# Shaping a nanobody against acylphosphatase

The target is acylphosphatase: MNSIRVKLSVRGQVQGVGFRYFTRRTAEALCLTGWVRNCADGSVEAVLEGPEEAVSAALDDLRQGPAGGHVDALHCEKEPYRGEFDGFEVRF

The starting nanobody, numbered sequentially along its chain: QLQLVESGGGLVQAGGSMRLSCAASRNIIIFLMGWHRQAPGKQRELVAKIRLFNPNYADSVKGRFTISRDNTKNTVYLQMNSLKVEDTAVYYCAARLSGSESDYWGQGTQVTVSS

The predicted pose of the binder on its target:
Amino acid sequence: MNSIRVKLSVRGQVQGVGFRYFTRRTAEALCLTGWVRNCADGSVEAVLEGPEEAVSAALDDLRQGPAGGHVDALHCEKEPYRGEFDGFEVRF
Amino acid sequence: QLQLVESGGGLVQAGGSMRLSCAASRNIIIFLMGWHRQAPGKQRELVAKIRLFNPNYADSVKGRFTISRDNTKNTVYLQMNSLKVEDTAVYYCAARLSGSESDYWGQGTQVTVSS
Repeated sequence: MNSIRVKLSVRGQVQGVGFRYFTRRTAEALCLTGWVRNCADGSVEAVLEGPEEAVSAALDDLRQGPAGGHVDALHCEKEPYRGEFDGFEVRF
Repeated sequence: QLQLVESGGGLVQAGGSMRLSCAASRNIIIFLMGWHRQAPGKQRELVAKIRLFNPNYADSVKGRFTISRDNTKNTVYLQMNSLKVEDTAVYYCAARLSGSESDYWGQGTQVTVSS
């Protein structure tokens, strides 16, 4: 299995709607590592590391988002895999 | 490379309940799972689908049907309550791998709702 790293920028009605915790639940269920945080411009930023198929599944879930939110856009950029995380963290 | 086998269909009276199961031949955690149905003379239609946590339902079944998944048993369920005669159909389990255009299908199970 090929492990990858992606950096995400998510825009829409994504802050104050449980999006960060939805992201952590998704990542934990798929055994992905990394982090998620709110950004000052209203977007949500995340890094996911793990098997490529599991990352792809997570992206599909995040594009739908939690029931209380609305995702307008999800931008995904592949980065060199580092294996630097031991879990998935909500950052502030 | 994924095999799906449906079970739990049969005859039920209107207003009754039935639970369908779909057993997968391998781990399904990364698959989008779903149930479709095809009534006589009609096109196959989506009934329900589920990612990890977020189910989606056809309008005709909202509030009556519940899709769920048990990833430890590689199984997807469709709980059907308040059944109507128009729910009579062959029900199919389907799976799609994220990032793929290929779908996997089961053989189907007959559900017949009598008045």

All the structures and binding outcomes here are computed predictions, and none comes from a measurement.

## Contacts across the three CDR loops

Problem: In round 1, what does I30V+L32V in CDR1 do to the starting design?

Solution: The pair is predicted to improve binding and becomes the template, the design on which further replacements are made. Binder Ile30 lies against target Glu53, Ala54 and Ala57, and the shorter Val30 lets go of Ala57. Val32 grazes target Asp60, whereas Leu32 has no lasting partner.

Elsewhere, binder Ile29 meets target Leu30, binder Phe53 reaches target Phe22, and target Asp61 trades its contact with binder Arg51 for a hydrogen bond to the Leu52 backbone. Smaller side chains may let the loops settle differently, though neither replacement can be credited alone.

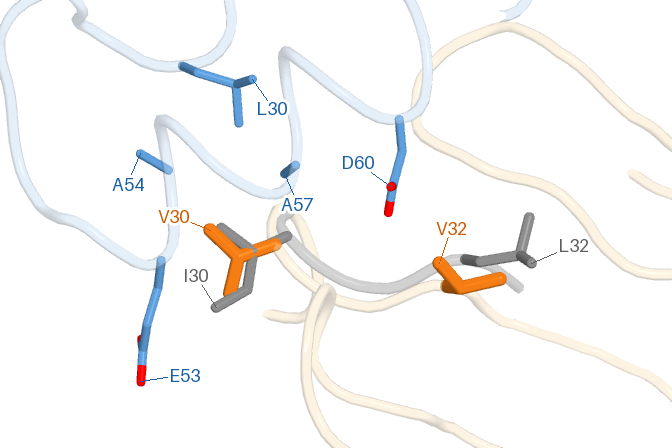
I30V+L32V near target Glu53, Ala54, Ala57 and Asp60, with old side chains gray, new ones orange and target residues blue. These views use one predicted model apiece and draw its polar contacts as dashes; only those that persist from model to model count as bonds in the text.

Problem: How does R51H+F53K in CDR2 fare in round 2?

Solution: Predicted binding is far weaker, and the template stays. In the template, Arg51 rests on target Asp60 and hydrogen-bonds to Gln64, while the Phe53 residue lies against target Phe22, Arg25, Thr26 and Asp61. The variant cannot be placed reliably. Swapping an aromatic ring for a positive charge near Arg25 is a plausible cost, but His51 may contribute too.

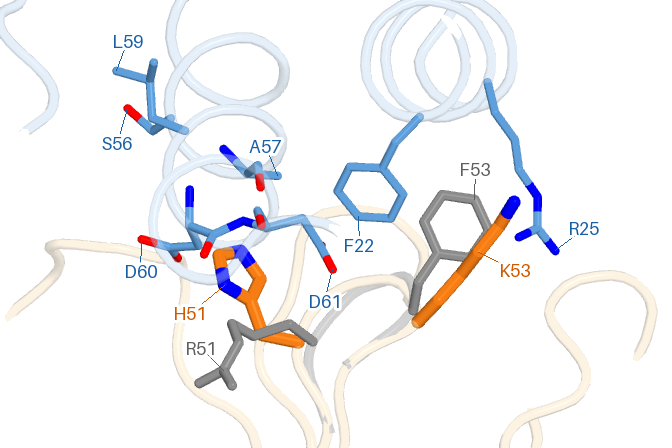
R51H+F53K laid onto the template's pose, with target Phe22, Arg25, Asp60 and Asp61.

Problem: What follows from N56F+S98G in round 3?

Solution: This is a predicted loss, and the pair is dropped. Binder Asn56 brushes target Gln64, and Ser98 in CDR3 sits against target Ser56 and Ala57 while hydrogen-bonding to Asp60. Glycine removes the hydroxyl, and phenylalanine puts a large ring beside a polar partner. Either could matter, but the variant's position is too uncertain to tell.

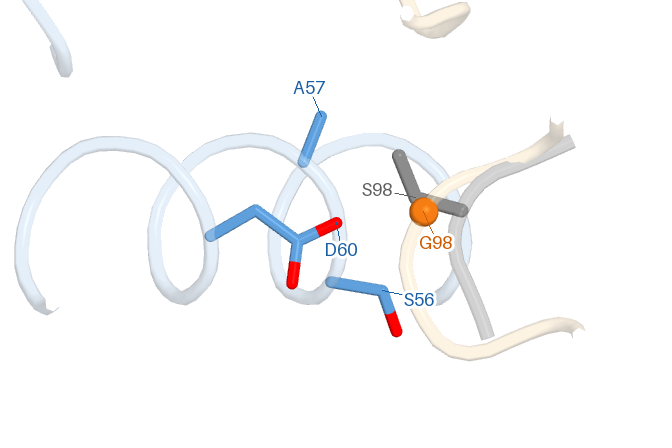
S98G beside target Ser56, Ala57 and Asp60.

Problem: Round 4 tries L97T in CDR3. How does it compare?

Solution: It is inferior by the score, so Leu97 stays. The leucine leans on target Glu53, and the threonine variant has no dependable modelled arrangement. A shorter side chain may simply fail to reach the glutamate.

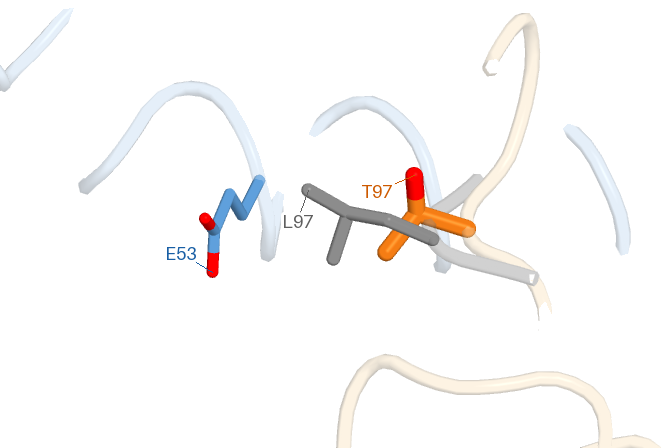
L97T next to target Glu53.

## CDR2 and its neighbours along the target helix

Problem: What does R51Y do in round 5?

Solution: It is predicted to be very damaging and is set aside. Binder Arg51 touches target Asp60 and hydrogen-bonds to Gln64, but with tyrosine no trustworthy complex emerges. A rigid, bulky ring may be hard to fit where a flexible arginine can bend away.

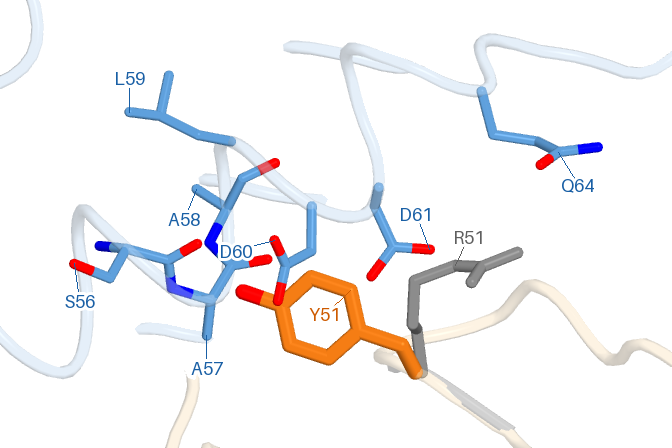
R51Y laid onto the template's pose, near target Asp60, Asp61 and Gln64.

Problem: And what does R51S do at the same position in round 6?

Solution: The result is a large predicted gain, and Ser51 enters the template. In place of arginine's contacts with target Asp60 and Gln64, the serine hydrogen-bonds to Asp61. Binder Asn56 now bonds to Gln64, and binder Phe53 adds target Ala29, while binder Val30 and Leu52 release target Ala54 and Thr26, respectively.

An acidic patch might seem to call for arginine. The likely lesson is that fit matters more here: a small hydroxyl can bond to the carboxylate and still leave room for the rest of the loop.

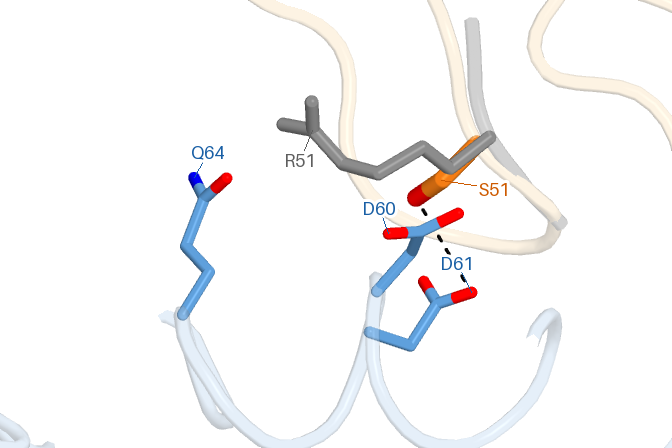
R51S with target Asp60, Asp61 and Gln64.

Problem: Where does P55S+S98T leave the design in round 7?

Solution: The pair is predicted to impair binding and is not kept. Binder residue 55 only skims target Gln64, whether proline or serine. Thr98 retains the hydrogen bond to target Asp60 but rests against that residue instead of Ser56, and binder Asn54 gains a bond to Gln64. These contacts do not clearly explain the loss. A looser CDR2 or an awkward extra methyl in CDR3 could be responsible.

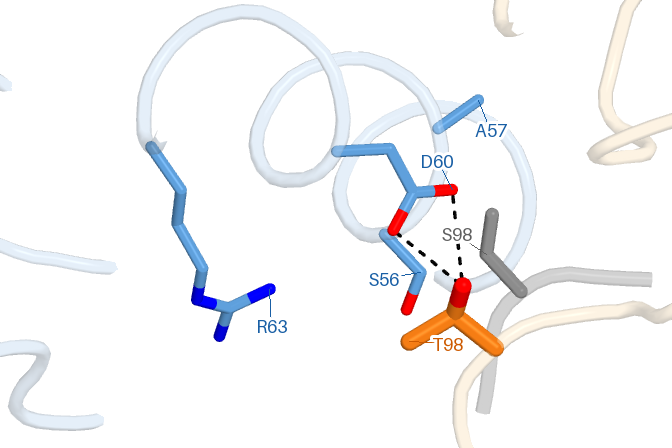
S98T among target Ser56, Ala57, Asp60 and Arg63.

Problem: In round 8, what is the effect of V30T in CDR1?

Solution: It is predicted to be tolerated, with no clear change, and the template keeps Val30. Threonine has nearly the shape of valine, preserves the contacts with target Glu53 and Ala57, and adds a hydrogen bond to Glu53. That bond may only repay the cost of taking the hydroxyl out of water.

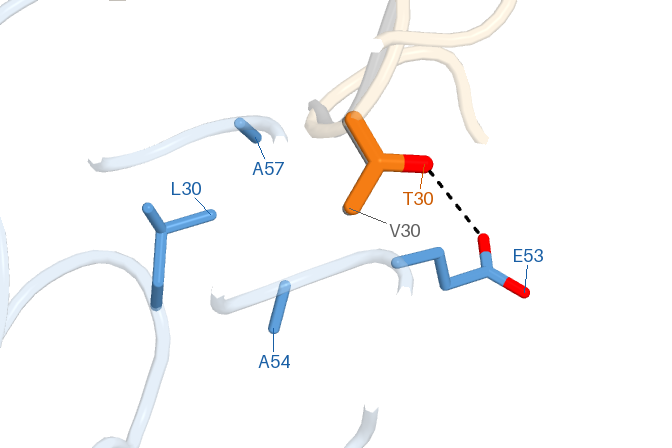
V30T near target Leu30, Glu53, Ala54 and Ala57.

Problem: How does CDR2 respond to S51K in round 9?

Solution: Predicted binding is much weaker, so Ser51 remains. Lysine lies along target Asp60 and Asp61 and bonds to Gln64, giving up serine's hydrogen bond to Asp61. Binder Asn56 loses its own bond to Gln64, and binder Phe53 parts from target Ala29 and Asp61. Like arginine, lysine appears to displace its neighbours despite its complementary charge.

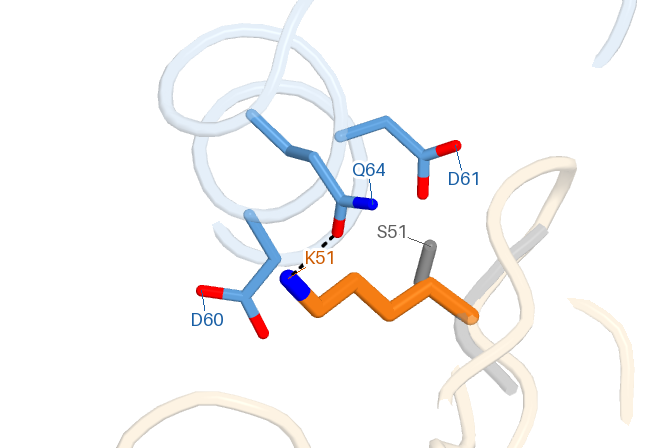
S51K facing target Asp60, Asp61 and Gln64.

## CDR3 and CDR1 around target Glu53 and Ala57

Problem: What comes of L97K+D103L in CDR3 in round 10?

Solution: The pair is predicted to be advantageous, and both replacements join the template. Where Leu97 merely rests against target Glu53, Lys97 forms a salt bridge with it, combining a long hydrocarbon stem with a positive tip. Binder residue 103 has no stable target contact before or after. The bridge is the visible explanation, but this round cannot separate the two replacements.

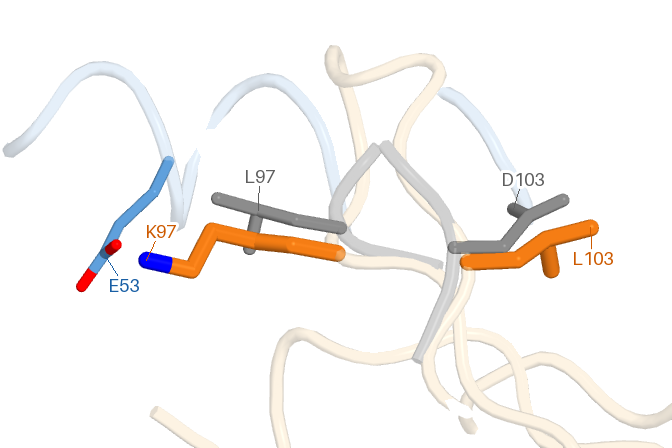
L97K+D103L with target Glu53.

Problem: Round 11 introduces S98I. What happens?

Solution: A large predicted loss follows, and the template is unchanged. Binder Ser98 nestles against target Ser56 and Ala57 and hydrogen-bonds to Asp60. Isoleucine is bulkier and has no hydroxyl, and the variant finds no convincing placement. Together with the glycine and threonine variants, this suggests a tight site suited to a small hydrogen-bond donor.

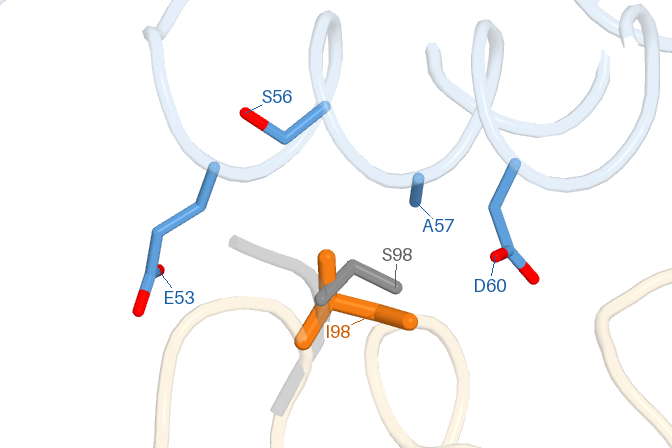
S98I near target Glu53, Ser56, Ala57 and Asp60.

Problem: What if round 12 restores two starting residues with V30I+L103D?

Solution: The variant is inferior by the score, so Val30 and Leu103 stay. Ile30 touches target Glu53 but lacks valine's contact with Ala57, and binder Val32 comes away from target Asp60. Residue 103 still has no steady partner. The larger isoleucine may shift CDR1, although an indirect effect of returning a negative charge to CDR3 is also possible.

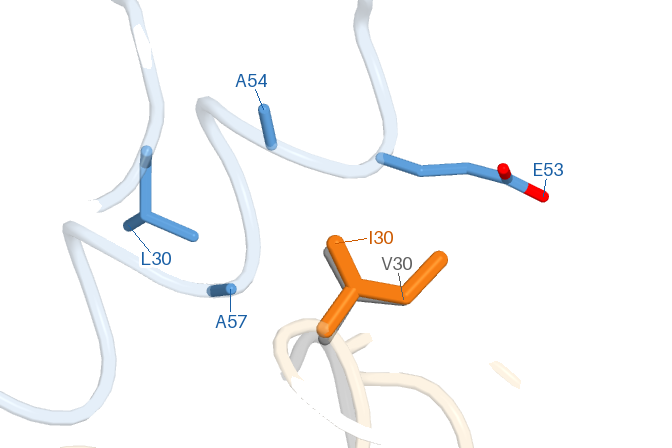
V30I beside target Leu30, Glu53, Ala54 and Ala57.

## The loops facing target Asp61 and Glu53

Problem: How does N54E in CDR2 perform in round 13?

Solution: It is predicted to impair binding severely and is discarded. Binder Asn54 hydrogen-bonds to target Asp61 through both backbone and side chain, bonds to the backbones of Asp61 and Gly65, and touches Gln64. Glu54 only rests against target Phe22 and Gln64. Binder Ser51 gains packing against Asp61, but Phe53 loses target Phe22 and Asp61, and Asn56 loses its bond to Gln64.

Asparagine's amide can donate hydrogen bonds, which a charged glutamate side chain cannot. Repulsion from Asp61 probably adds to the cost.

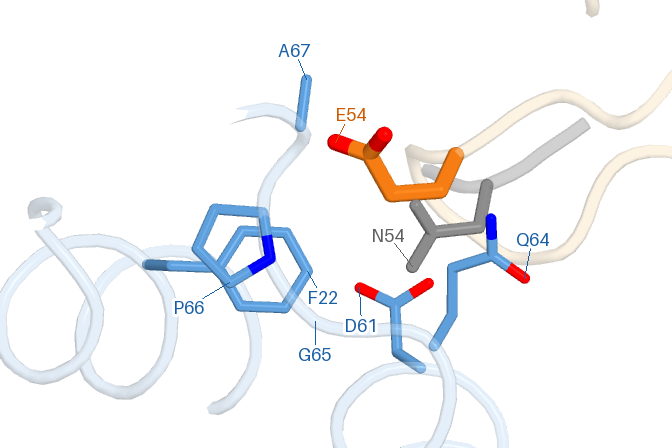
N54E with target Phe22, Asp61, Gln64 and Gly65.

Problem: What does K97S in CDR3 change in round 14?

Solution: Predicted binding is weaker, and Lys97 is retained. Serine makes no lasting target contact, so the salt bridge to Glu53 disappears. Binder Val32 also loses target Asp60, and binder Asn54 loses its bond to the target's Gly65 backbone. As with threonine earlier, the side chain seems too short for this position.

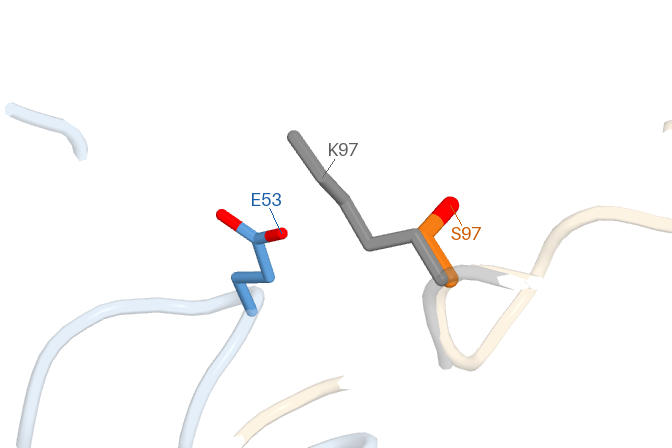
K97S opposite target Glu53.

Problem: In round 15, how does S51E+F53Q compare with the template?

Solution: It is predicted to be highly damaging and is not carried forward. Binder Ser51 bonds to target Asp61, while Phe53 covers target Phe22, Arg25, Thr26, Ala29 and Asp61. No reliable complex is modelled for the variant. Glutamate would bring bulk and negative charge toward Asp61, and glutamine would remove the aromatic surface, but their shares of the loss are unknown.

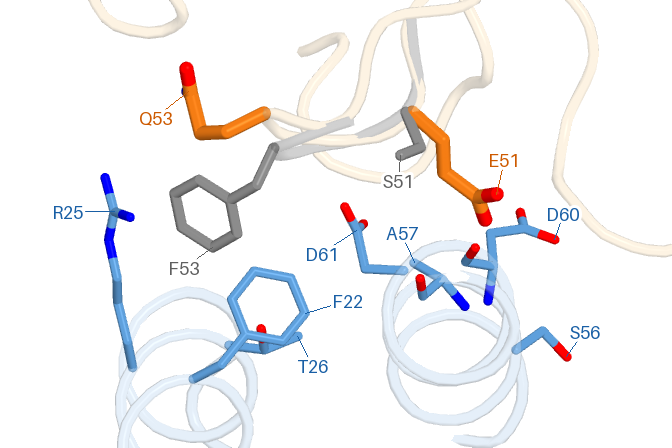
S51E+F53Q laid onto the template's pose, with target Phe22, Arg25, Thr26 and Asp61.

Problem: What does exchanging isomers with L52I do in round 16?

Solution: The variant is far inferior by the score, and Leu52 stays. Ile52 keeps the contact with target Leu30 and the backbone bond to Asp61, and also presses against Asp61. However, binder Ile29, Val32 and Phe53 lose their packing with target Leu30, Asp60 and Asp61, respectively. Moving the branch closer to the backbone may nudge both CDR1 and CDR2 out of position.

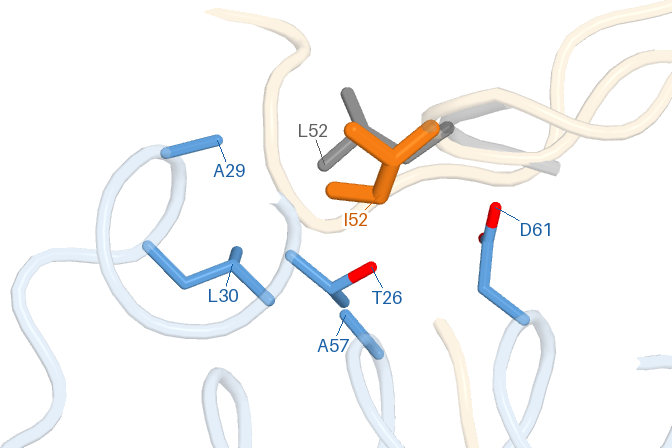
L52I among target Thr26, Ala29, Leu30, Ala57 and Asp61.

## The whole interface

The best design is the template from round 10, carrying I30V+L32V+R51S+L97K+D103L. Its predicted binding is far stronger than that of the starting nanobody, and its interface is modelled with confidence.

Final sequence: QLQLVESGGGLVQAGGSMRLSCAASRNIIVFVMGWHRQAPGKQRELVAKISLFNPNYADSVKGRFTISRDNTKNTVYLQMNSLKVEDTAVYYCAARKSGSESLYWGQGTQVTVSS

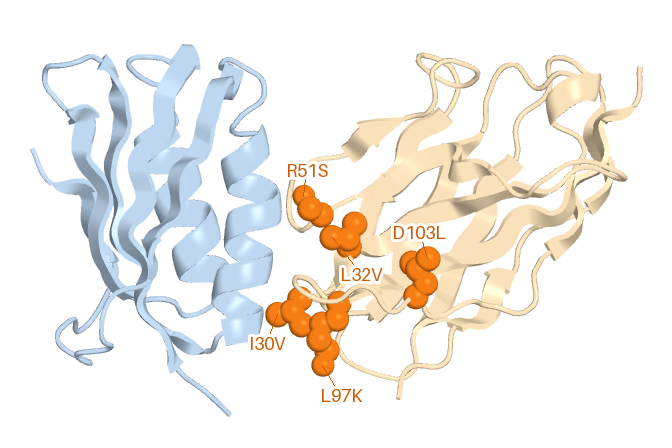
The final complex, with the target pale blue, the binder pale orange and side chains that differ from the start as orange spheres.

The predictions favor a binder that surrounds target Asp61 with neutral hydrogen-bond donors from CDR2: a small serine at 51, the backbone of residues 52 to 54, and an asparagine at 54. Next to these, they favor leucine at 52 against target Leu30 and, on the evidence of paired replacements only, an aromatic ring at 53 over target Phe22, Arg25, Thr26 and Ala29.

In CDR3, they favor a small hydroxyl at 98 for target Asp60 and a long, positive side chain at 97 for target Glu53. In CDR1, compact valines at 30 and 32 suit the modelled surface, and threonine serves about equally well at 30.

The replacements to avoid, by these predictions, are long or bulky residues at 51, isoleucine at 52 or 98, glutamate at 54 and short side chains at 97. Although the site is acidic, positive charge appears useful only where it has room, and around Asp61 the predictions favor a close fit with uncharged partners.